# Fitting a nanobody to a charged helix of phasin

A charged helix is an awkward surface to grip. It offers little hydrophobic area to bury, and its acidic and basic side chains are already well served by water. The site considered here posed that problem, with a leucine and a threonine set among arginines, aspartate and glutamates. It lay on a bacterial phasin, a protein associated with polyhydroxyalkanoate granules, and the binder was a nanobody.

Target sequence: MATIDDWKKMAEDGLKALKETAQDIAFSVEKQAKVGKKKYLDIAKIQRNIDKLLIEIGEYAFDEVTAGRDINKDDPYLKERTSAITRMRLEIDEIEEEISTLRHTRPSEHT

Starting nanobody: DVQLQASGGGSVQAGGSLRLSCVASQNLSSNWIMGWYRQVPGSQRERVALILNDITQYAGSVEGRFTISRDNAKNSIYLQMNNLKPEDSAVYYCRAKYNPEYWGQGTQVTVSS

Folding the sequences together gives this model.
Amino acid sequence: MATIDDWKKMAEDGLKALKETAQDIAFSVEKQAKVGKKKYLDIAKIQRNIDKLLIEIGEYAFDEVTAGRDINKDDPYLKERTSAITRMRLEIDEIEEEISTLRHTRPSEHT
Amino acid sequence: DVQLQASGGGSVQAGGSLRLSCVASQNLSSNWIMGWYRQVPGSQRERVALILNDITQYAGSVEGRFTISRDNAKNSIYLQMNNLKPEDSAVYYCRAKYNPEYWGQGTQVTVSS
């Protein structure tokens, strides 16, 4: 037979567990928000680098065309820049995948 | 909108091979990021292979055994899966992304030990 003291202790233990759970949830949400913000900043930085490379390709193409030359897709100048842009687009895609996972799994253990 | 149709799954003994196909409803340029993902019930979807232009990437667990390829004339990508292991059993999905992204329906791969 449970005593009044037994019920009081069970209630106290339950409130402590609830408080600890609430604290864990709040910490996890704050951490995920900070990680998500950094990932968006990383994407923006990579995109600026892509834009610089596209400008360089455009200036090269302009110079070649106005000089009366054909553009050679095998020119190392172009191959280096198109390969770098391709790799950077894959990096952005990976970061976007990580962001999508954060949105669908808050807090952890959400499946 | 782009629709993707994945096929080629099935049951195979460990050490066997399968070839998955994914056909797009319209012509997609090499500048689309295309790839294969897999999912086991209760787990998050795992990226298996990607292709963009002439660059391919693989998950470490499949590198050397799986090969992604693209045939632009058929609006298709493929995943050749060799030396299959029981841990490769999953539903495999194809994806195409340029902005936005599109997903195919899954095709089941089951590898028996």

All structures and binding effects described here came from computation, and none was measured. Residues are numbered sequentially along each chain, rather than by an antibody scheme. Each variant was compared with its parent, the best design up to that point.

## CDR2 and the salt bridges beside it

In the starting model, the nanobody's CDR2 loop covered target T86 and L90, while its R47, R95 and K97 paired with the target's acidic patch at D93, E94 and E96.

The first variant combined L52→N with R95→T. Binder L52 had rested against target T86, R89 and L90, and R95 had formed a salt bridge with D93. The pair was predicted to be strongly deleterious. No reliable binding pose emerged, so the new contacts could not be read. Losing a nonpolar contact and a charge pair together may have been too much.

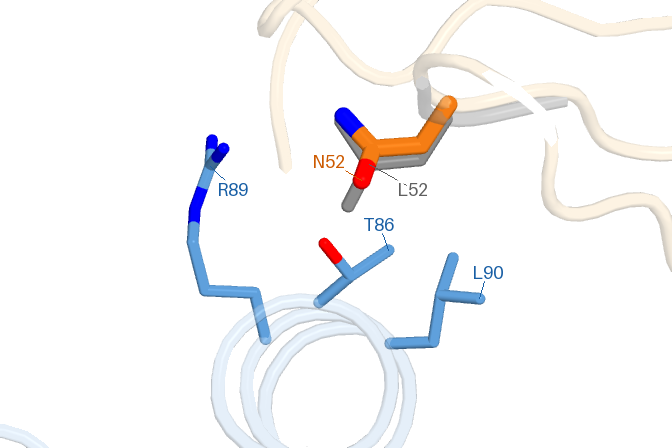
L52→N is overlaid on the parent's pose near target T86, R89 and L90, with the old side chain gray, the new one orange and target residues blue. The close-ups each come from a single predicted structure, whose polar contacts are dashed; the description keeps to bonds found in a majority of the models.

Next came N53→R with R95→N, replacing a hydrogen bond donor or acceptor for target T86 and the same partner of D93. The predicted effect was neutral, and the parent was kept. R53 still hydrogen-bonded to T86 and also lay against it, whereas N95 made no lasting contact. Binder K97 traded target E96 for E97, I55 lost T86, and Q44 and R47 gained contacts. The bridge from position 95 was apparently dispensable in this setting, perhaps because other contacts compensated.

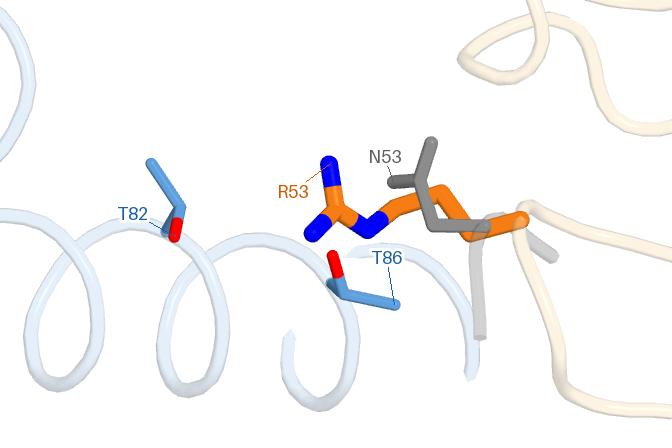
N53→R is shown with target T82 and T86.

L52→K and N53→D put charges in place of the leucine over target T86, R89 and L90 and the asparagine bonded to T86. This combination was predicted to be deleterious, and the complex could not be modelled with confidence. A lysine at 52 would sit near both hydrophobic L90 and positive R89, plausibly a poor match for either.

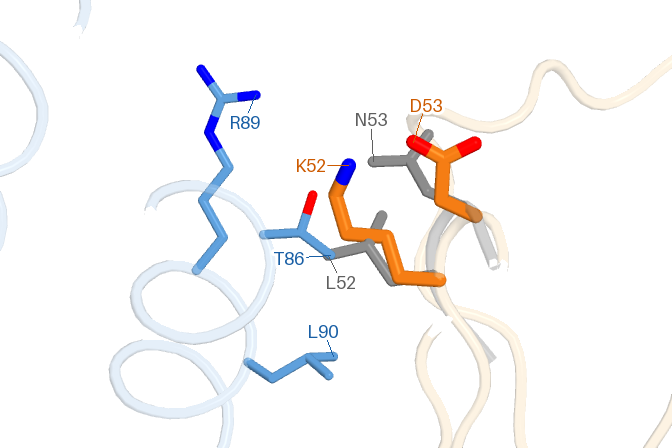
L52→K and N53→D are shown with target T86, R89 and L90.

Another variant paired L52→P with I55→F, changing both aliphatic residues that lay on target T86 and L90. It too was deleterious in the prediction, with no dependable pose. Both replacements were nonpolar, which suggested that shape also mattered: proline restricts the backbone, and phenylalanine needs room for a rigid ring.

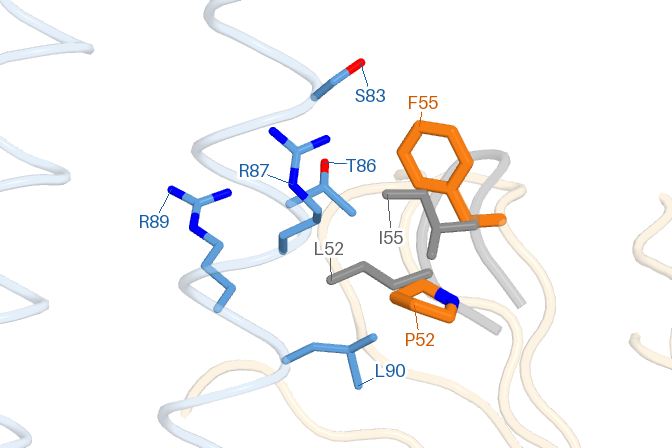
I55→F and L52→P are shown with target S83, T86, R87, R89 and L90.

## The rim around target R89 and L90

Q57→F and Y98→D altered a binder glutamine that only grazed target L90 and a tyrosine that leaned on R89. Together they were predicted to be neutral and were not retained. The nanobody took a different pose, with F57 against target D42, K45 and I46 and D98 in a salt bridge with R87. Because the whole binder had moved, this said little about how either residue would suit the original arrangement.

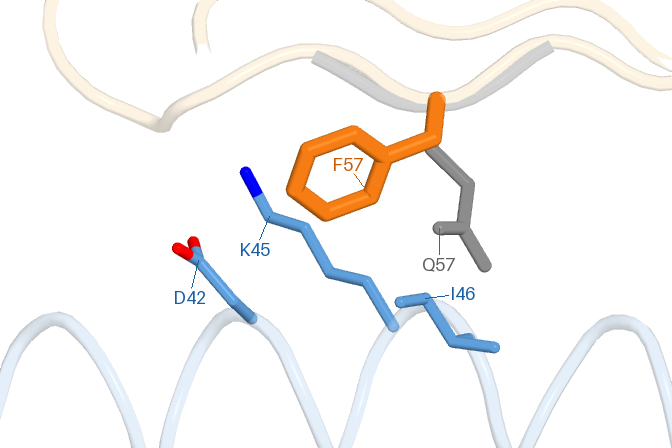
Q57→F is shown with target D42, K45 and I46, with the parent laid onto the new pose.

In the variant carrying N31→R and K97→R, the original asparagine had made a backbone hydrogen bond with target R89, and the lysine had bridged D93 and E96. The prediction was again neutral, leaving the parent in place. R31 lay against R89 without the hydrogen bond, and R97 kept both salt bridges while adding contact with E96. Either long, positive side chain seemed able to serve at 97.

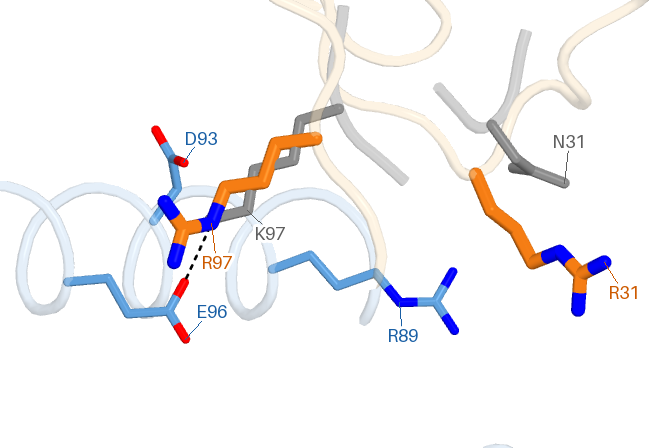
K97→R and N31→R are shown with target R89, D93 and E96.

## The strip along target T86, L90 and D93

I33→Q and I55→H exchanged the binder isoleucines that touched target D93 and the T86–L90 patch, respectively. A deleterious effect was predicted, and no trustworthy pose remained. Polar replacements cost more to remove from water, which may explain the result, although neither mutation could be blamed alone.

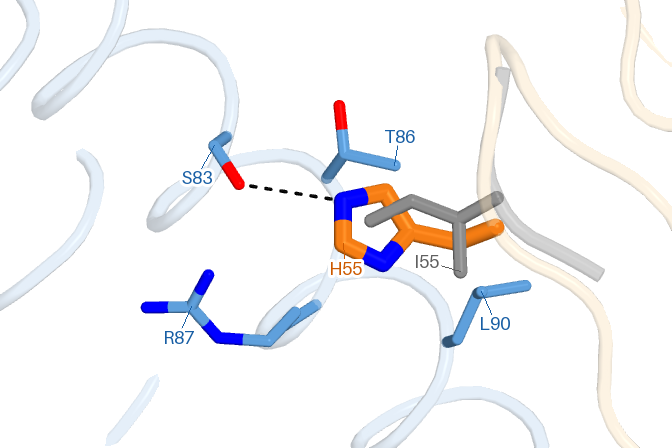
I55→H is shown with target S83, T86, R87 and L90.

N31→A was then combined with L50→Y. Binder N31 had supplied the hydrogen bond with target R89, while L50 had only brushed L90 and D93. The variant was predicted to be strongly deleterious and had no well-defined pose. Since the hydrogen bond had already been lost once without harm, the tyrosine was the likelier cause. A residue that makes little contact does not necessarily have spare room around it.

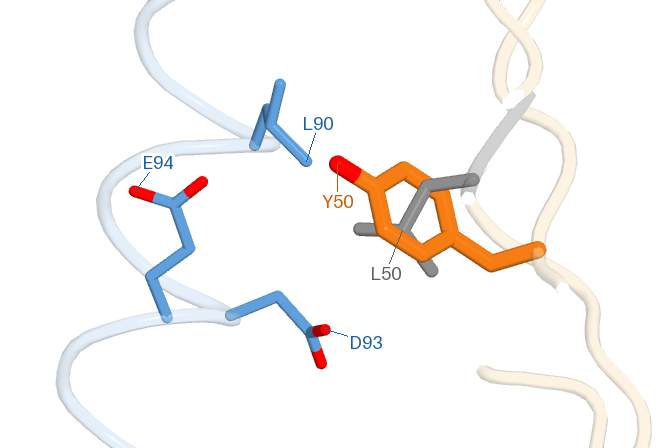
L50→Y is shown with target L90, D93 and E94.

N31→D with I55→L revisited the link to target R89 and the contact with T86 and L90. This pair came out neutral in the prediction and was set aside. D31 made only faint contact with R89, despite their opposite charges. L55 preserved the contacts with T86 and L90 and reached R87 as well, consistent with position 55 accepting an aliphatic side chain of similar size.

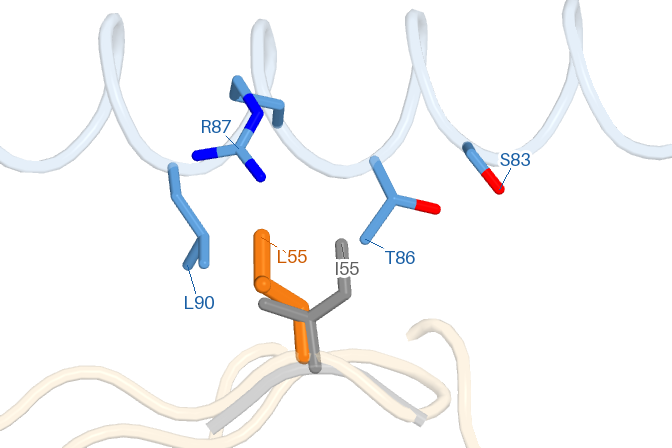
I55→L is shown with target S83, T86, R87 and L90.

L50→F and N53→H placed rings where leucine had skimmed target L90 and D93 and asparagine had bonded to T86. The result was predicted to be strongly deleterious, with the binding geometry left uncertain. Both aromatic replacements at 50 had now accompanied large losses, hinting at crowding, though histidine could also have disturbed the bond to T86.

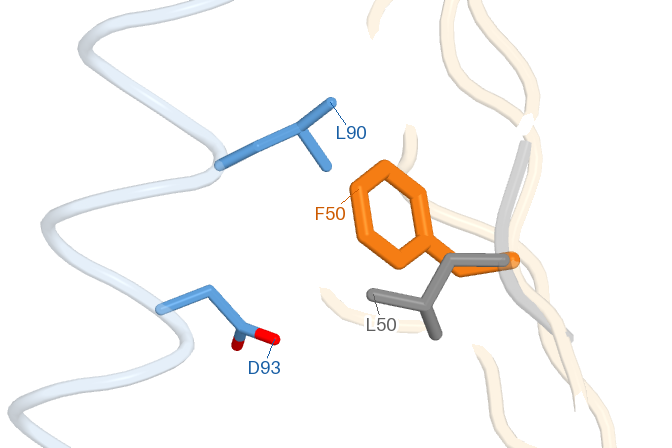
L50→F is overlaid on the parent's pose near target L90 and D93.

I55→R and K97→H changed the isoleucine on target T86 and L90 and the lysine paired with D93 and E96. These mutations were also predicted to be strongly deleterious, and no credible pose was found. Arginine would bring positive charge close to target R87, while histidine, shorter than lysine and mostly uncharged at neutral pH, would be a poor partner for the acids.

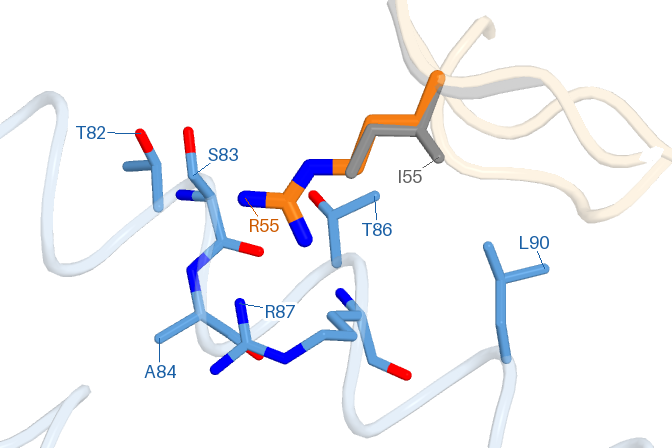
I55→R is overlaid on the parent's pose among target residues including T86, R87 and L90.

With L52→Y and Y98→E, the leucine spanning target T86, R89 and L90 changed along with the tyrosine on R89. The prediction was strongly deleterious, again without a settled pose. Every variant that replaced L52 had fared worse, whether the newcomer was polar, charged, cyclic or aromatic. That pointed to a close fit for leucine, with the caveat that each carried a second mutation.

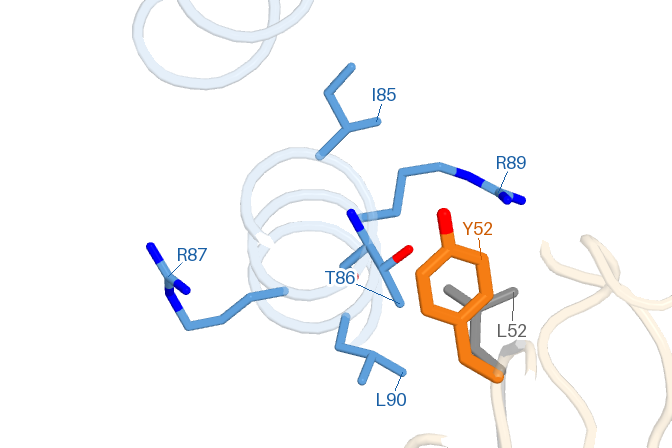
L52→Y is overlaid on the parent's pose near target I85, T86, R87, R89 and L90.

I33→S and N53→T shortened the residue against target D93 and changed the hydrogen-bonding partner of T86. Their joint effect was predicted to be strongly deleterious. With no convincing pose, the explanation remained tentative: serine offers little surface for packing, and threonine might not reach as far as asparagine. The starting design was still the parent.

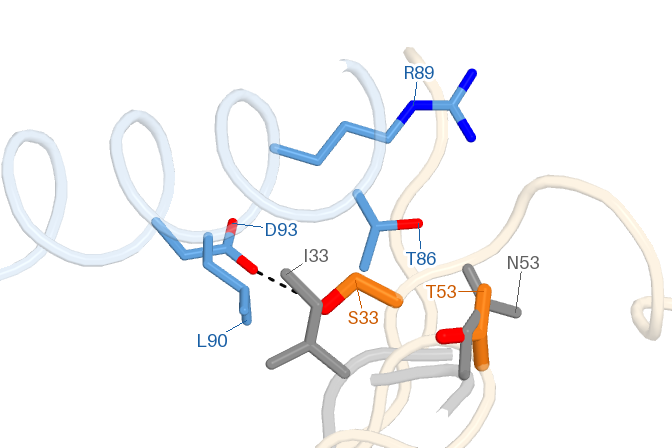
I33→S and N53→T are shown with target T86, R89, L90 and D93.

## Positions facing target L90, D93 and E97

L50→A and R95→K changed the leucine in marginal contact with target L90 and D93 and the arginine bridged to D93. The pair was predicted to be strongly beneficial and became the new parent.

A50 only brushed L90, while K95 formed salt bridges with both D93 and E97. The pose shifted, allowing binder R47 and Q57 to hydrogen-bond to the backbone of target L90 and R87, respectively, and binder Q44 to meet target T101. N31 lost its bond with R89, and I55 left L90. Less bulk at 50 may have let the helix settle more favorably, which would fit the results with aromatic residues there. The contributions of alanine and lysine were not separated.

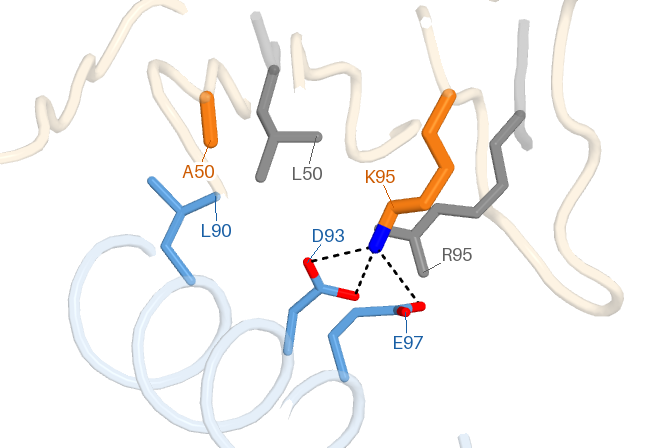
R95→K and L50→A are shown with target L90, D93 and E97.

On this parent, I51→L was combined with E101→Q. Binder I51 had scarcely reached target L90, and binder E101 had held a negative charge near target D93 and E97. The variant was predicted to be beneficial and was carried forward in turn. L51 remained at the fringe of L90, and Q101 touched the two acids only lightly. Relief of charge repulsion was the most plausible explanation, since glutamine keeps glutamate's shape without its charge, but a contribution from L51 could not be excluded.

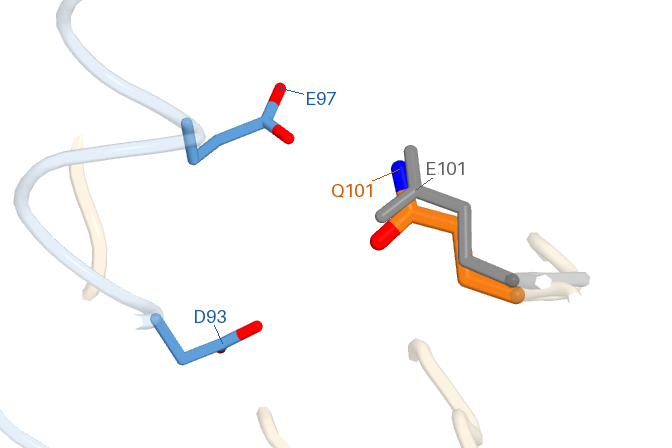
Binder E101→Q is shown with target D93 and E97.

I33→T and I55→T followed. In the updated parent, I33 lay on target L90 and D93, and I55 on S83, T86 and R87. The mutations were predicted to be deleterious and were dropped. T33 retained only D93, and T55 only T86. Threonine is branched like isoleucine but smaller and more polar, so reduced packing probably accounted for the loss.

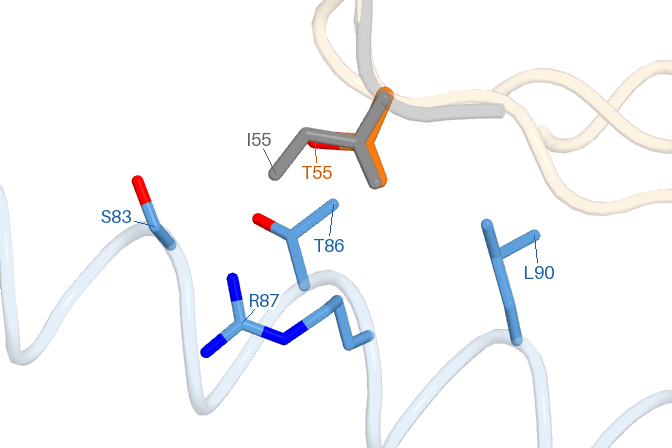
I55→T is shown with target S83, T86, R87 and L90.

I33→R and Q57→N replaced the isoleucine on target L90 and D93 and the glutamine that touched L90 and bonded to the backbone of R87. A strongly deleterious effect was predicted. R33 still lay against D93 but formed no salt bridge, left L90 and brought its charge near target R89. The shorter N57 lost the hydrogen bond and hardly reached L90. Repulsion and lost contacts likely both contributed.

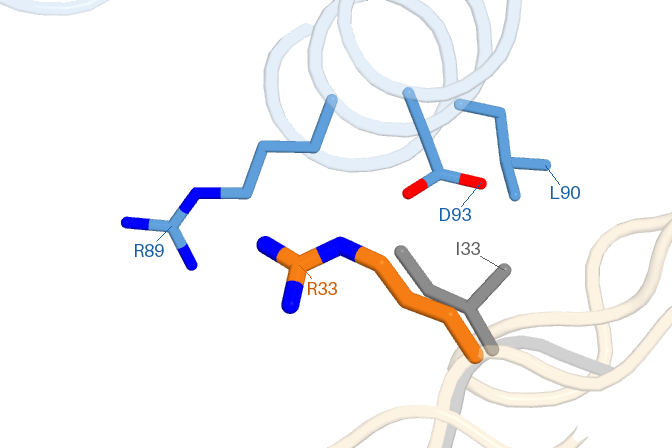
I33→R is shown with target R89, L90 and D93.

## The whole interface

The best design carried L50→A, I51→L, R95→K and E101→Q. It was predicted to bind far better than the starting nanobody, with moderate confidence in the modelled interface.

Final nanobody: DVQLQASGGGSVQAGGSLRLSCVASQNLSSNWIMGWYRQVPGSQRERVAALLNDITQYAGSVEGRFTISRDNAKNSIYLQMNNLKPEDSAVYYCKAKYNPQYWGQGTQVTVSS

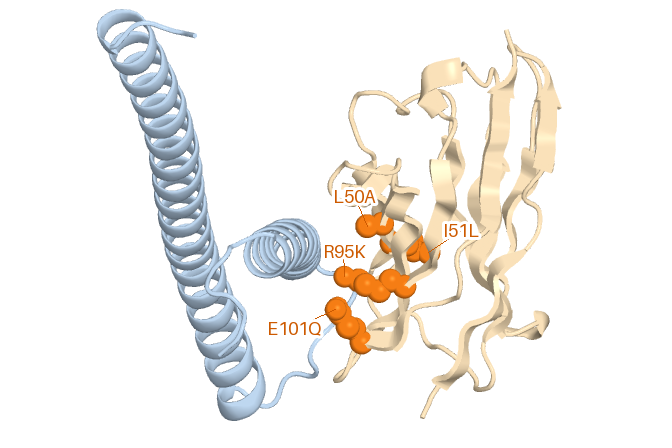
The final complex is shown with the target pale blue, the binder pale orange and the side chains that differ from the start as orange spheres.

The predictions favored a binder that covered the target's small uncharged patch with aliphatic side chains. Binder I33 and L52 lay on target L90, and L52 and I55 on T86, with leucine also tolerated at 55. Hydrogen bonds flanked this patch, from N53 to T86 and from Q57 to the backbone of R87. Position 50 appeared to suit a small residue.

Opposite the target's acids, the predictions favored long, positive side chains. In the final model, binder R47 paired with D93 and E94, K95 with D93, K97 with D93 and E96, and R45 with E97, against which framework Y37 and W103 also rested. A neutral residue at binder position 101 seemed to suit this negative surface.

Within the limits of mutations tested in pairs, the predictions argued against aromatic bulk at 50, 52 or 55, polar or charged replacements at 33, 52 or 55, and an acid facing target D93 and E97. Positive charge was favored where it could pair with the acidic patch, but not in place of the aliphatic residues near target R87 and R89.